Mutating a nanobody against a cyclophilin-like protein

The target is a cyclophilin-like domain-containing protein from Lactobacillus.

Target sequence: MKKQLLTAIVAVGLITLAGCSQNNNSSQKISSSVSAQSKKKPVKSRKKVSRTNLKIKINGHTVRAHLNNSSAARAFSKKLPTTLTFVDFPRNNSEKMADLNYSLSTKGMPSGHAGDKGTIGYWSPDRRIIFYYGHVDFYPGIHIIGKFDSKNYQRVISNMPNHTRVRITKVK

Starting nanobody, numbered sequentially along its chain: QLQLVESGGGLVQAGGSMRLSCAASGTIRSYLVGWHRQAPGKQRELVAKILLDWIIYDDSVKGRFTISRDNTKNTVYLQMNSLKVEDTAVYYCAAESPYSGDADYWGQGTQVTVSS

The two are predicted to dock like this:
């Protein structure tokens, strides 16, 4: 009897068990956003500087996105503008990946995350930028650095041919 | 094909220490690599896993075992301290791909025997 049927799903489940309790820290995000508004200082907790807007050009299409204020997102912002070559990853119908020839600091970020549909990730073990056009379960080494804003992102990203060169620039 | 080779097993007295090594034939930086063990007549169970700084231990070994890795040598280690007779098992190294659909890789195992 072949075991290939049961595949990695089981292993992924175990890993998520370990992370789930602490990494469900989106709750801390929720509370921190509430807390942030309670801080009176016109201080920067609301400063829009936490968001870098992007224009992503793919085969004549433009997809808008933004980076968040994470360490990896800030490091990536300093490398823009850039052109990256994206490839399919076989099978999963959820992600396109581009290699970087440099690392991004993940200091202060959770050690892992889900690859949520509509987000931009950094896969730290192999130093890759990921476009998530489908969902990927929690895995250590996934770091979310941004989100697509254009409603057509999924169609444009999913239809991107293998080895497509993608230009990424900041916009004011 | 990634190949994993365990070493460092053997006989040790209870209360002693032992270090297992798992050498990979290629880069394992992006793999979730860990140790599993199987005692006679029991199901294989997770001992510890590591990827980057994310580490999980089974409750039965927390505080006694330490997993670590050296990516320049493509090697993962299991330092086992305060060994107990119930730690007796065959210890397997396994590497799990982060990508859906890829096969996991397993070593052939190394015997650890803890005598009282």
């Amino acid at each position: 009897m072949k075991k290939q049927l049961l595949t990695a799903i089981v292993a992924v489940g175990l890993i998520t068990l370990a992370g789930c309790s602490q990494n469900n820290n989106s709750s801390q995000k929720i509370s921190s956003s509430v807390s942030a508004q309670s801080k009176k200082k016109p201080v920067k907790s609301r400063k829009k500087v936490s968001r870098t807007n992007l224009k992503i050009k793919i085969n004549g299409h433009t997809v808008r996105a933004h980076l968040n204020n994470s360490s990896a997102a800030r490091a990536f912002s300093k490398k823009l503008p850039t052109t990256l070559t994206f490839v399919d990853f076989p099978r999963n119908n959820s992600e396109k990946m581009a290699d970087l020839n440099y690392s991004l600091s993940t200091k202060g970020m959770p050690s892992g995350h889900a690859g949520d549909k509509g987000t931009i990730g950094y896969w730290s073990p192999d130093r890759r930028i990921i476009f998530y056009y489908g969902h990927v379960d929690f895995y250590p080494g996934i770091h979310i650095i941004g989100k697509f804003d254009s409603k057509n992102y999924q169609r444009v990203i999913s239809n991107m041919p293998n080895h497509t060169r993608v230009r990424i620039t900041k916009v004011k | 094909q990634l190949q994993l080779v365990e070493s460092g097993g053997g006989l040790v007295q209870a209360g002693g220490s032992m270090r297992l090594s798992c050498a990979a034939s290629g880069t394992i930086r992006s793999y979730l690599v860990g140790w599993h063990r199987q005692a006679p007549g029991k199901q294989r169970e997770l001992v510890a896993k590591i990827l980057l700084d994310w580490i999980i231990y089974d409750d039965s070994v927390k505080g006694r075992f330490t997993i670590s890795r050296d990516n320049t040598k493509n090697t993962v280690y299991l330092q086992m301290n305060s060994l107990k007779v119930e730690d007796t098992a065959v210890y397997y190294c396994a590497a799990e791909s982060p990508y859906s659909g890829d096969a996991d890789y397993w070593g052939q195992g190394t015997q650890v025997t803890v005598s009282s």

All structures and binding effects described here are computed predictions, not measurements.

The binder's P98, in CDR3, rests against target W123 and Y139. What does P98R do?

Result: A predicted gain, and this mutant becomes the best design so far. In a shifted pose, R98 keeps both contacts and adds target F89, a backbone hydrogen bond to R91 and a salt bridge with E95. These probably outweigh repulsion from the target's nearby R128.

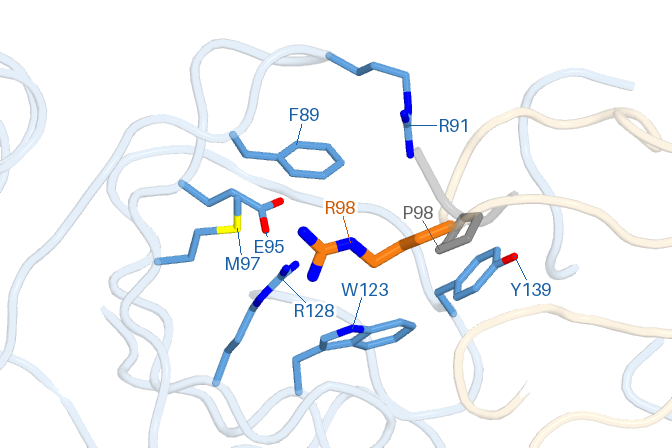
P98R, with the old side chain gray, the new one orange and target residues, including F89, E95 and W123, blue. Dashes in these pictures mark polar contacts in a single prediction; only those that persist from model to model count as bonds in the text.

Binder R98 now pairs with target E95 and lies against F89, W123 and Y139. How does R98Y compare?

Result: The prediction is essentially unchanged, so R98 stays. Tyrosine gives up the salt bridge but touches the same aromatic residues, and packing between rings may make up the difference.

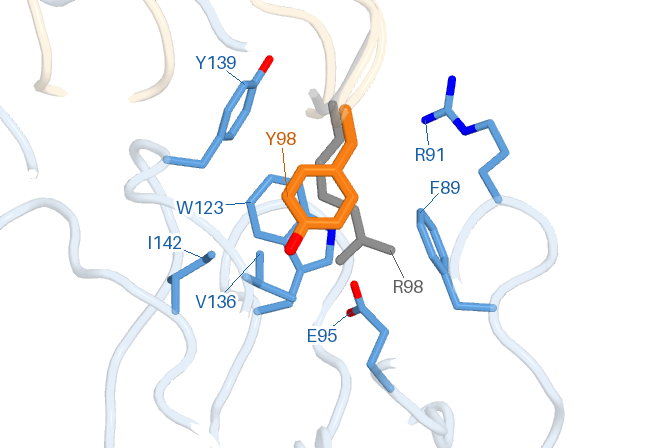
R98Y with target F89, E95, W123 and Y139.

In the binder's CDR2, L51 touches target Y139 and P140, I55 touches target A11, and Y57 has no stable partner. What follows from L51D+I55L+Y57D?

Result: A large predicted loss, with no reliable bound pose. Placing a charge against the target's rings at position 51 is a plausible cause, but the mutations' effects cannot be separated.

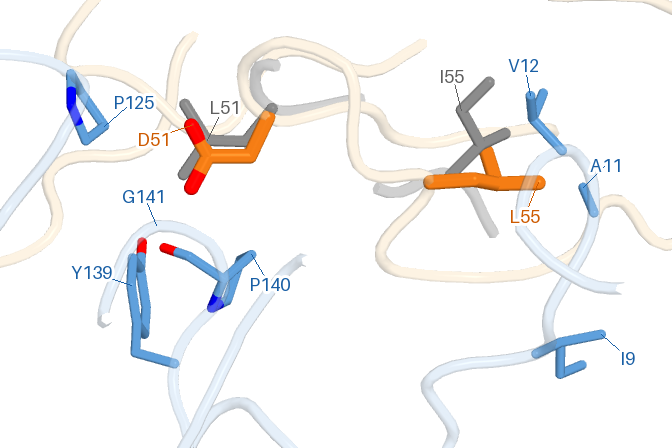
L51D and I55L overlaid on the earlier pose, with target A11, Y139 and P140.

Binder R98 sits near both the acidic E95 and the basic R128 of the target. What happens when R98D reverses its charge?

Result: The mutation is computed to be strongly unfavorable, and the binder cannot be placed with confidence. Aspartate probably repels target E95 and is too short to cover the neighboring rings.

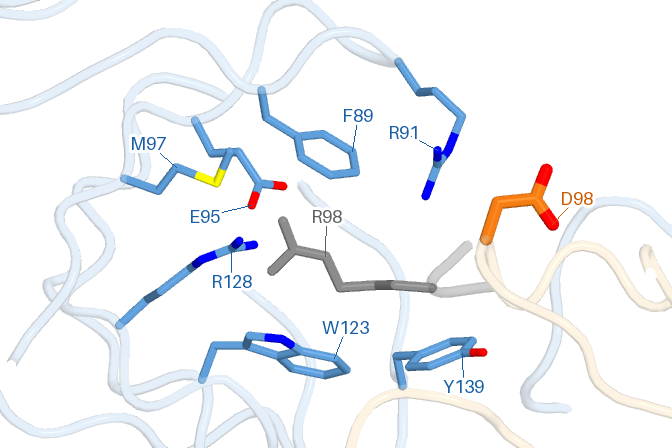
R98D overlaid on the earlier pose, with target F89, E95 and R128.

Binder L51 leans on target Y139 and P140. What is the effect of L51V?

Result: The predicted loss is large, and no dependable pose emerges. Valine is also hydrophobic, which suggests that this spot needs leucine's reach or shape as well.

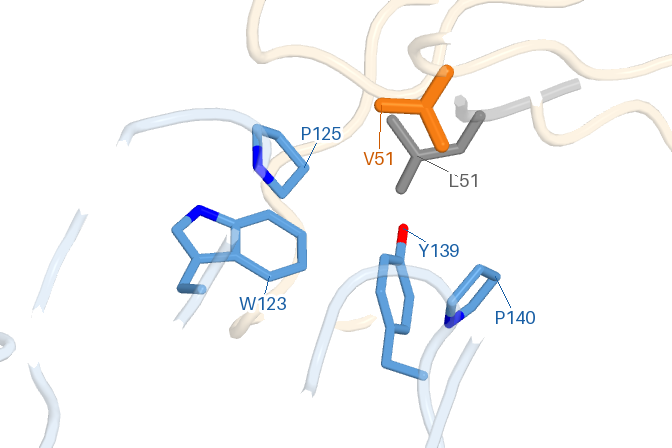
L51V with target P125, Y139 and P140.

Binder L51 touches target Y139 and P140, binder E96 hydrogen bonds to Y139, and binder Y99 lies among target F89, V136, Y139 and I142. How does L51I+E96Y+Y99H fare?

Result: It is computed to be highly unfavorable, leaving the binding mode uncertain. Altering several neighbors of target Y139 may spoil the fit, though no single mutation can be blamed.

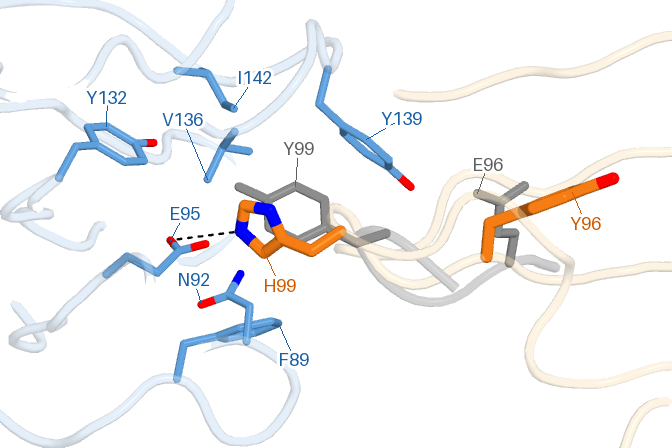
Y99H and E96Y with target F89, V136, Y139 and I142.

Binder S97 only grazes target R91 and Y139. What does S97Y bring?

Result: A large predicted gain, making P98R+S97Y the best design so far. The pose adjusts, and Y97 settles against target F89, R91 and D126, hydrogen bonding to D126 and R128 and, through its backbone, to R91. Tyrosine seems to fill space that serine leaves empty while carrying a hydroxyl out to polar partners.

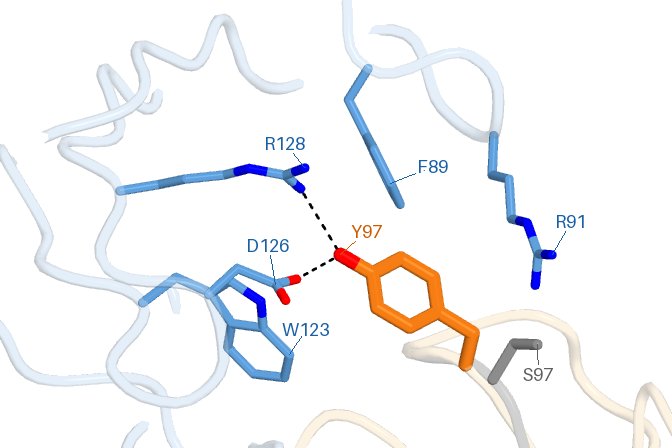
S97Y with target F89, R91, D126 and R128.

Binder S30 hydrogen bonds to target D126 and the P125 backbone, binder E96 to target Y139, and binder Y97 to target R91, D126 and R128. What comes of S30H+E96Y+Y97E?

Result: This mutant shows a large predicted loss. H30 still bonds to target D126, Y96 makes a backbone bond to Y139, and E97 forms a salt bridge with R91. That bridge may be a poor trade for Y97's network, but the other mutations could contribute.

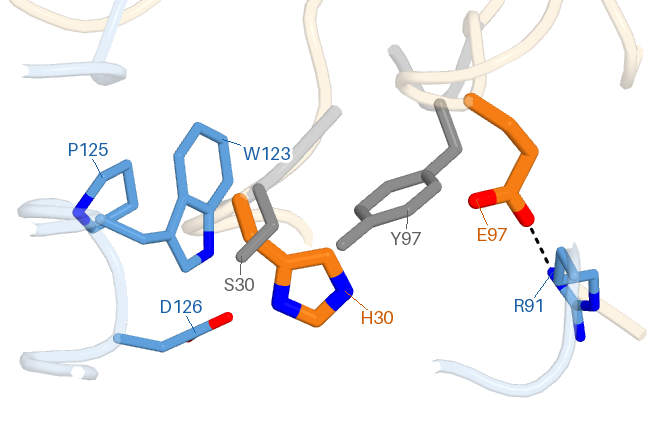
Y97E and S30H with target R91, P125 and D126, the old binder overlaid on the new pose.

Binder G101 makes no lasting contact with the target. What does G101D do?

Result: It is computed to be about neutral and is not kept. The aspartate finds no steady partner either, which likely explains the lack of effect.

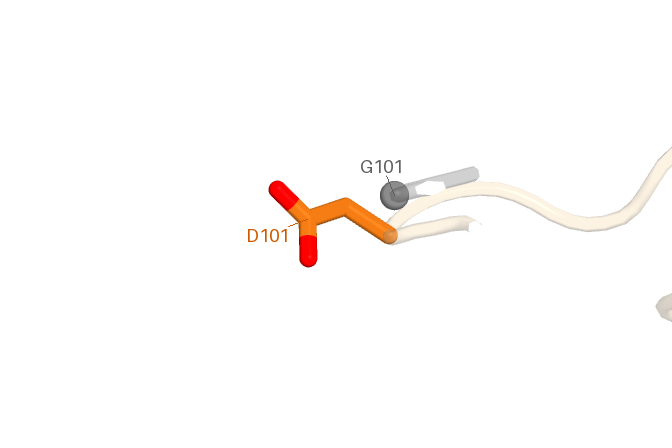
G101D, with no target residue close enough to draw.

Binder W54 covers target F138 and P140. How does the design respond to W54G?

Result: With a large predicted loss and no trustworthy pose. Glycine has no side chain, so a broad hydrophobic contact presumably disappears, and CDR2 may also become more flexible.

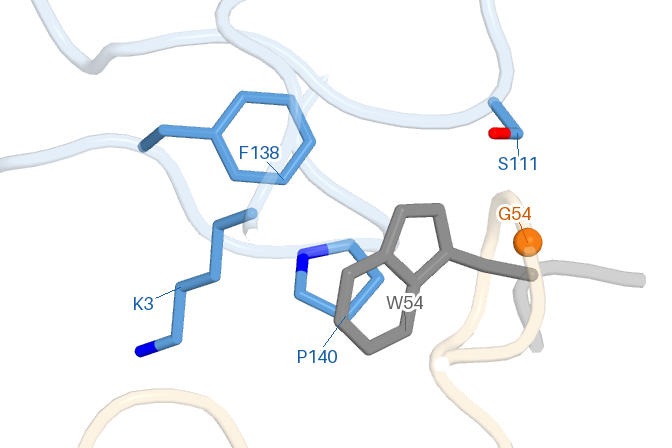
W54G overlaid on the earlier pose, with target S111, F138 and P140.

Binder I56, also in CDR2, has no consistent target contact. What happens with I56K?

Result: Predicted binding stays about level, and the mutation is set aside. Although the pose moves, lysine also makes no steady contact, so the position appears tolerant.

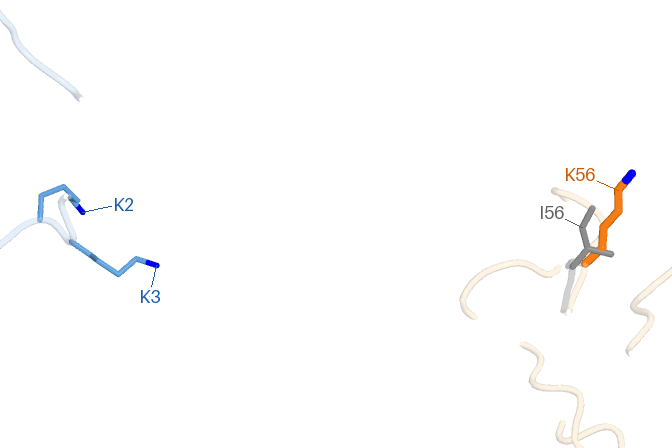
I56K with target K2 and K3.

Binder R98 now touches target F89 and W123, pairs with E95 and makes a backbone hydrogen bond to Y139. How does R98F compare?

Result: It is computed to be strongly unfavorable. F98 touches target F89, W123 and Y139 but makes neither polar link, and the shifted pose separates binder W54 from target F138 and loosens binder Y97's packing against target D126. Since R98Y is tolerated beside S97, a ring here may be harder to accommodate beside Y97.

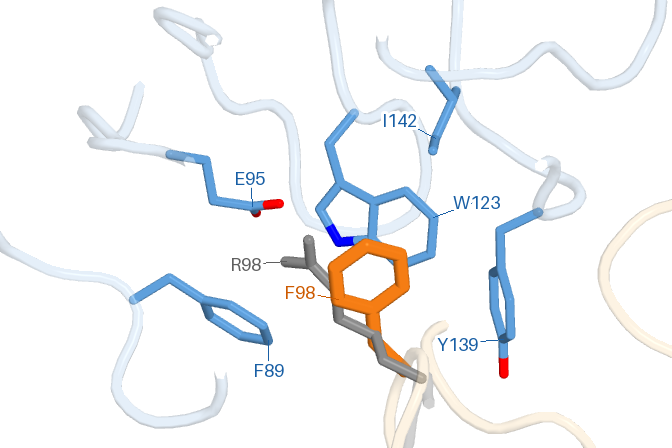
R98F with target F89, E95, W123 and Y139, the old binder overlaid on the new pose.

Binder E96 lies against target Y139 and hydrogen bonds to it. What is the effect of E96V?

Result: No appreciable change is predicted, and E96 stays. Valine only brushes target R91 and Y139, while binder Y99 loses much of its packing and meets R91 instead. The contacts do not explain why this costs so little.

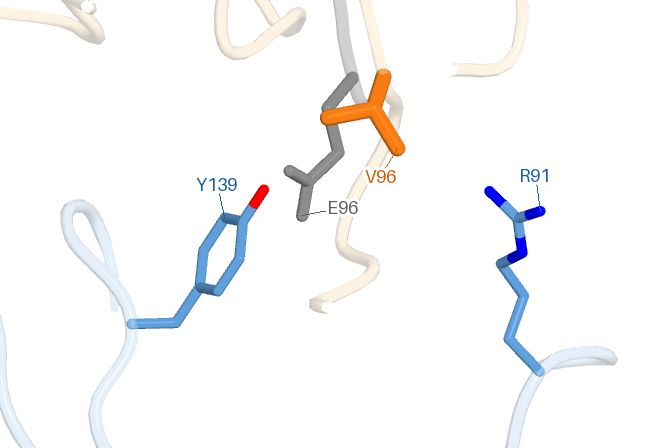
E96V with target R91 and Y139.

Binder I56 and G101 lack steady partners, while R98 pairs with target E95 close to target R128. What does I56K+R98K+G101D do?

Result: The combination is computed to be favorable and becomes the best design so far. K98 keeps the salt bridge, touches target F89, W123 and Y139, and makes a backbone bond to R91, without the close approach to R128. K56 and D101 still lack partners and are each neutral alone, so reduced repulsion at 98 is a reasonable inference, although R98K is not tested by itself.

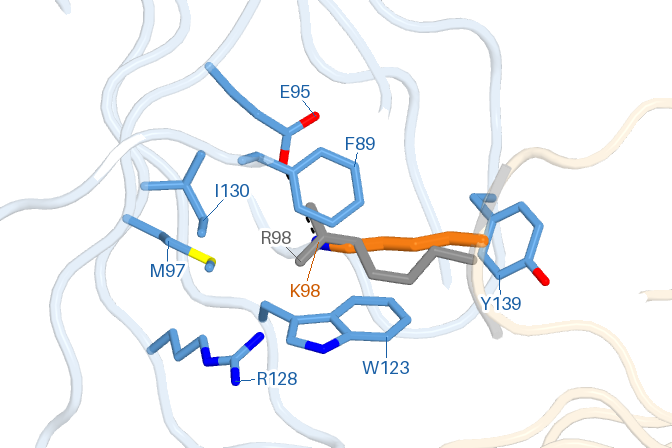
R98K with target F89, E95, W123 and R128.

Binder K98 runs past target F89, W123 and Y139 to pair with E95. What follows from K98Y?

Result: A large predicted loss. Tyrosine keeps the aromatic contacts but trades the salt bridge for a hydrogen bond, and binder Y97 loses its packing against target F89 and R91. Because tyrosine matches arginine when 97 is serine, competition between the adjacent rings is a possible reason.

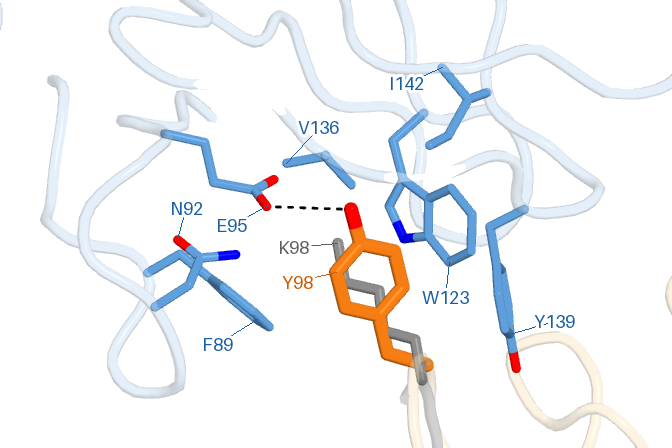
K98Y with target F89, E95, W123 and Y139, the old binder overlaid on the new pose.

Binder Y99 nestles among target F89, V136, Y139 and I142 and hydrogen bonds to E95. How does Y99W fare?

Result: The swap is computed to be unfavorable. Tryptophan reaches the same hydrophobic residues but loses target E95. The missing hydroxyl probably matters, and the extra bulk may explain why binder Y97 and K98 each lose an interaction with target R91.

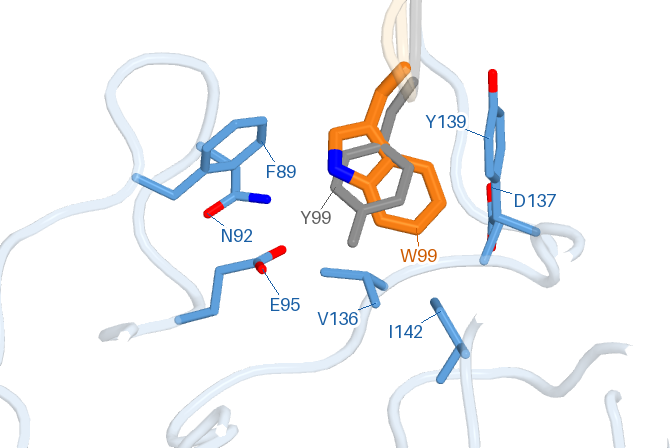
Y99W with target F89, E95, V136 and I142.

Binder D104 forms a salt bridge with target R91. What happens with D104G?

Result: There is a predicted loss. Glycine makes no steady contact, and binder D101 takes over the bridge in a shifted pose. The shift may be the real cost, since binder L32 and E96 lose packing against target Y139, as does binder W54 against target F138.

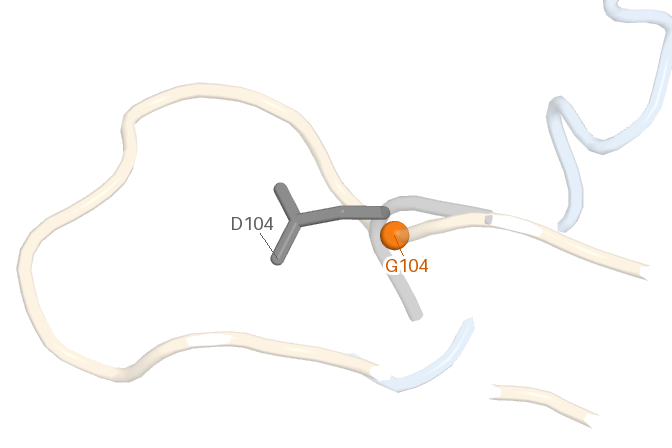
D104G, the old binder overlaid on the new pose, with no target residue close enough to draw.

The best design overall is I56K+S97Y+P98K+G101D, a large predicted gain over the start, with a confidently modelled interface.

Final sequence: QLQLVESGGGLVQAGGSMRLSCAASGTIRSYLVGWHRQAPGKQRELVAKILLDWIKYDDSVKGRFTISRDNTKNTVYLQMNSLKVEDTAVYYCAAEYKYSDDADYWGQGTQVTVSS

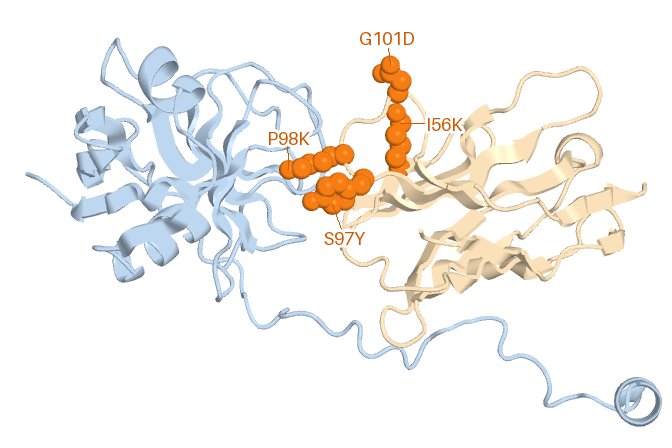
The final complex, with the target pale blue, the binder pale orange and side chains that differ from the start as orange spheres.

Against this target, the predictions favor a binder whose CDR3 combines packing with well-placed polar groups. Tyrosine at 97 reaches target F89, R91, D126 and R128. A long, positive side chain at 98, lysine in the best design, crosses the target's aromatic patch to E95. Tyrosine at 99 covers target V136 and I142 while also bonding to E95, and aspartate at 104 pairs with target R91.

In CDR2, the predictions favor leucine at 51 and tryptophan at 54 against the target's F138, Y139 and P140, while binder R29 and S30 in CDR1 hold the target loop at P125 and D126. Binder positions 56, 96 and 101 tolerate the single mutations tried. The changes predicted to hurt, and so best avoided, are shrinking 51 or 54, placing an acid at 98 or a ring there beside Y97, enlarging 99 to tryptophan, and removing the acid at 104.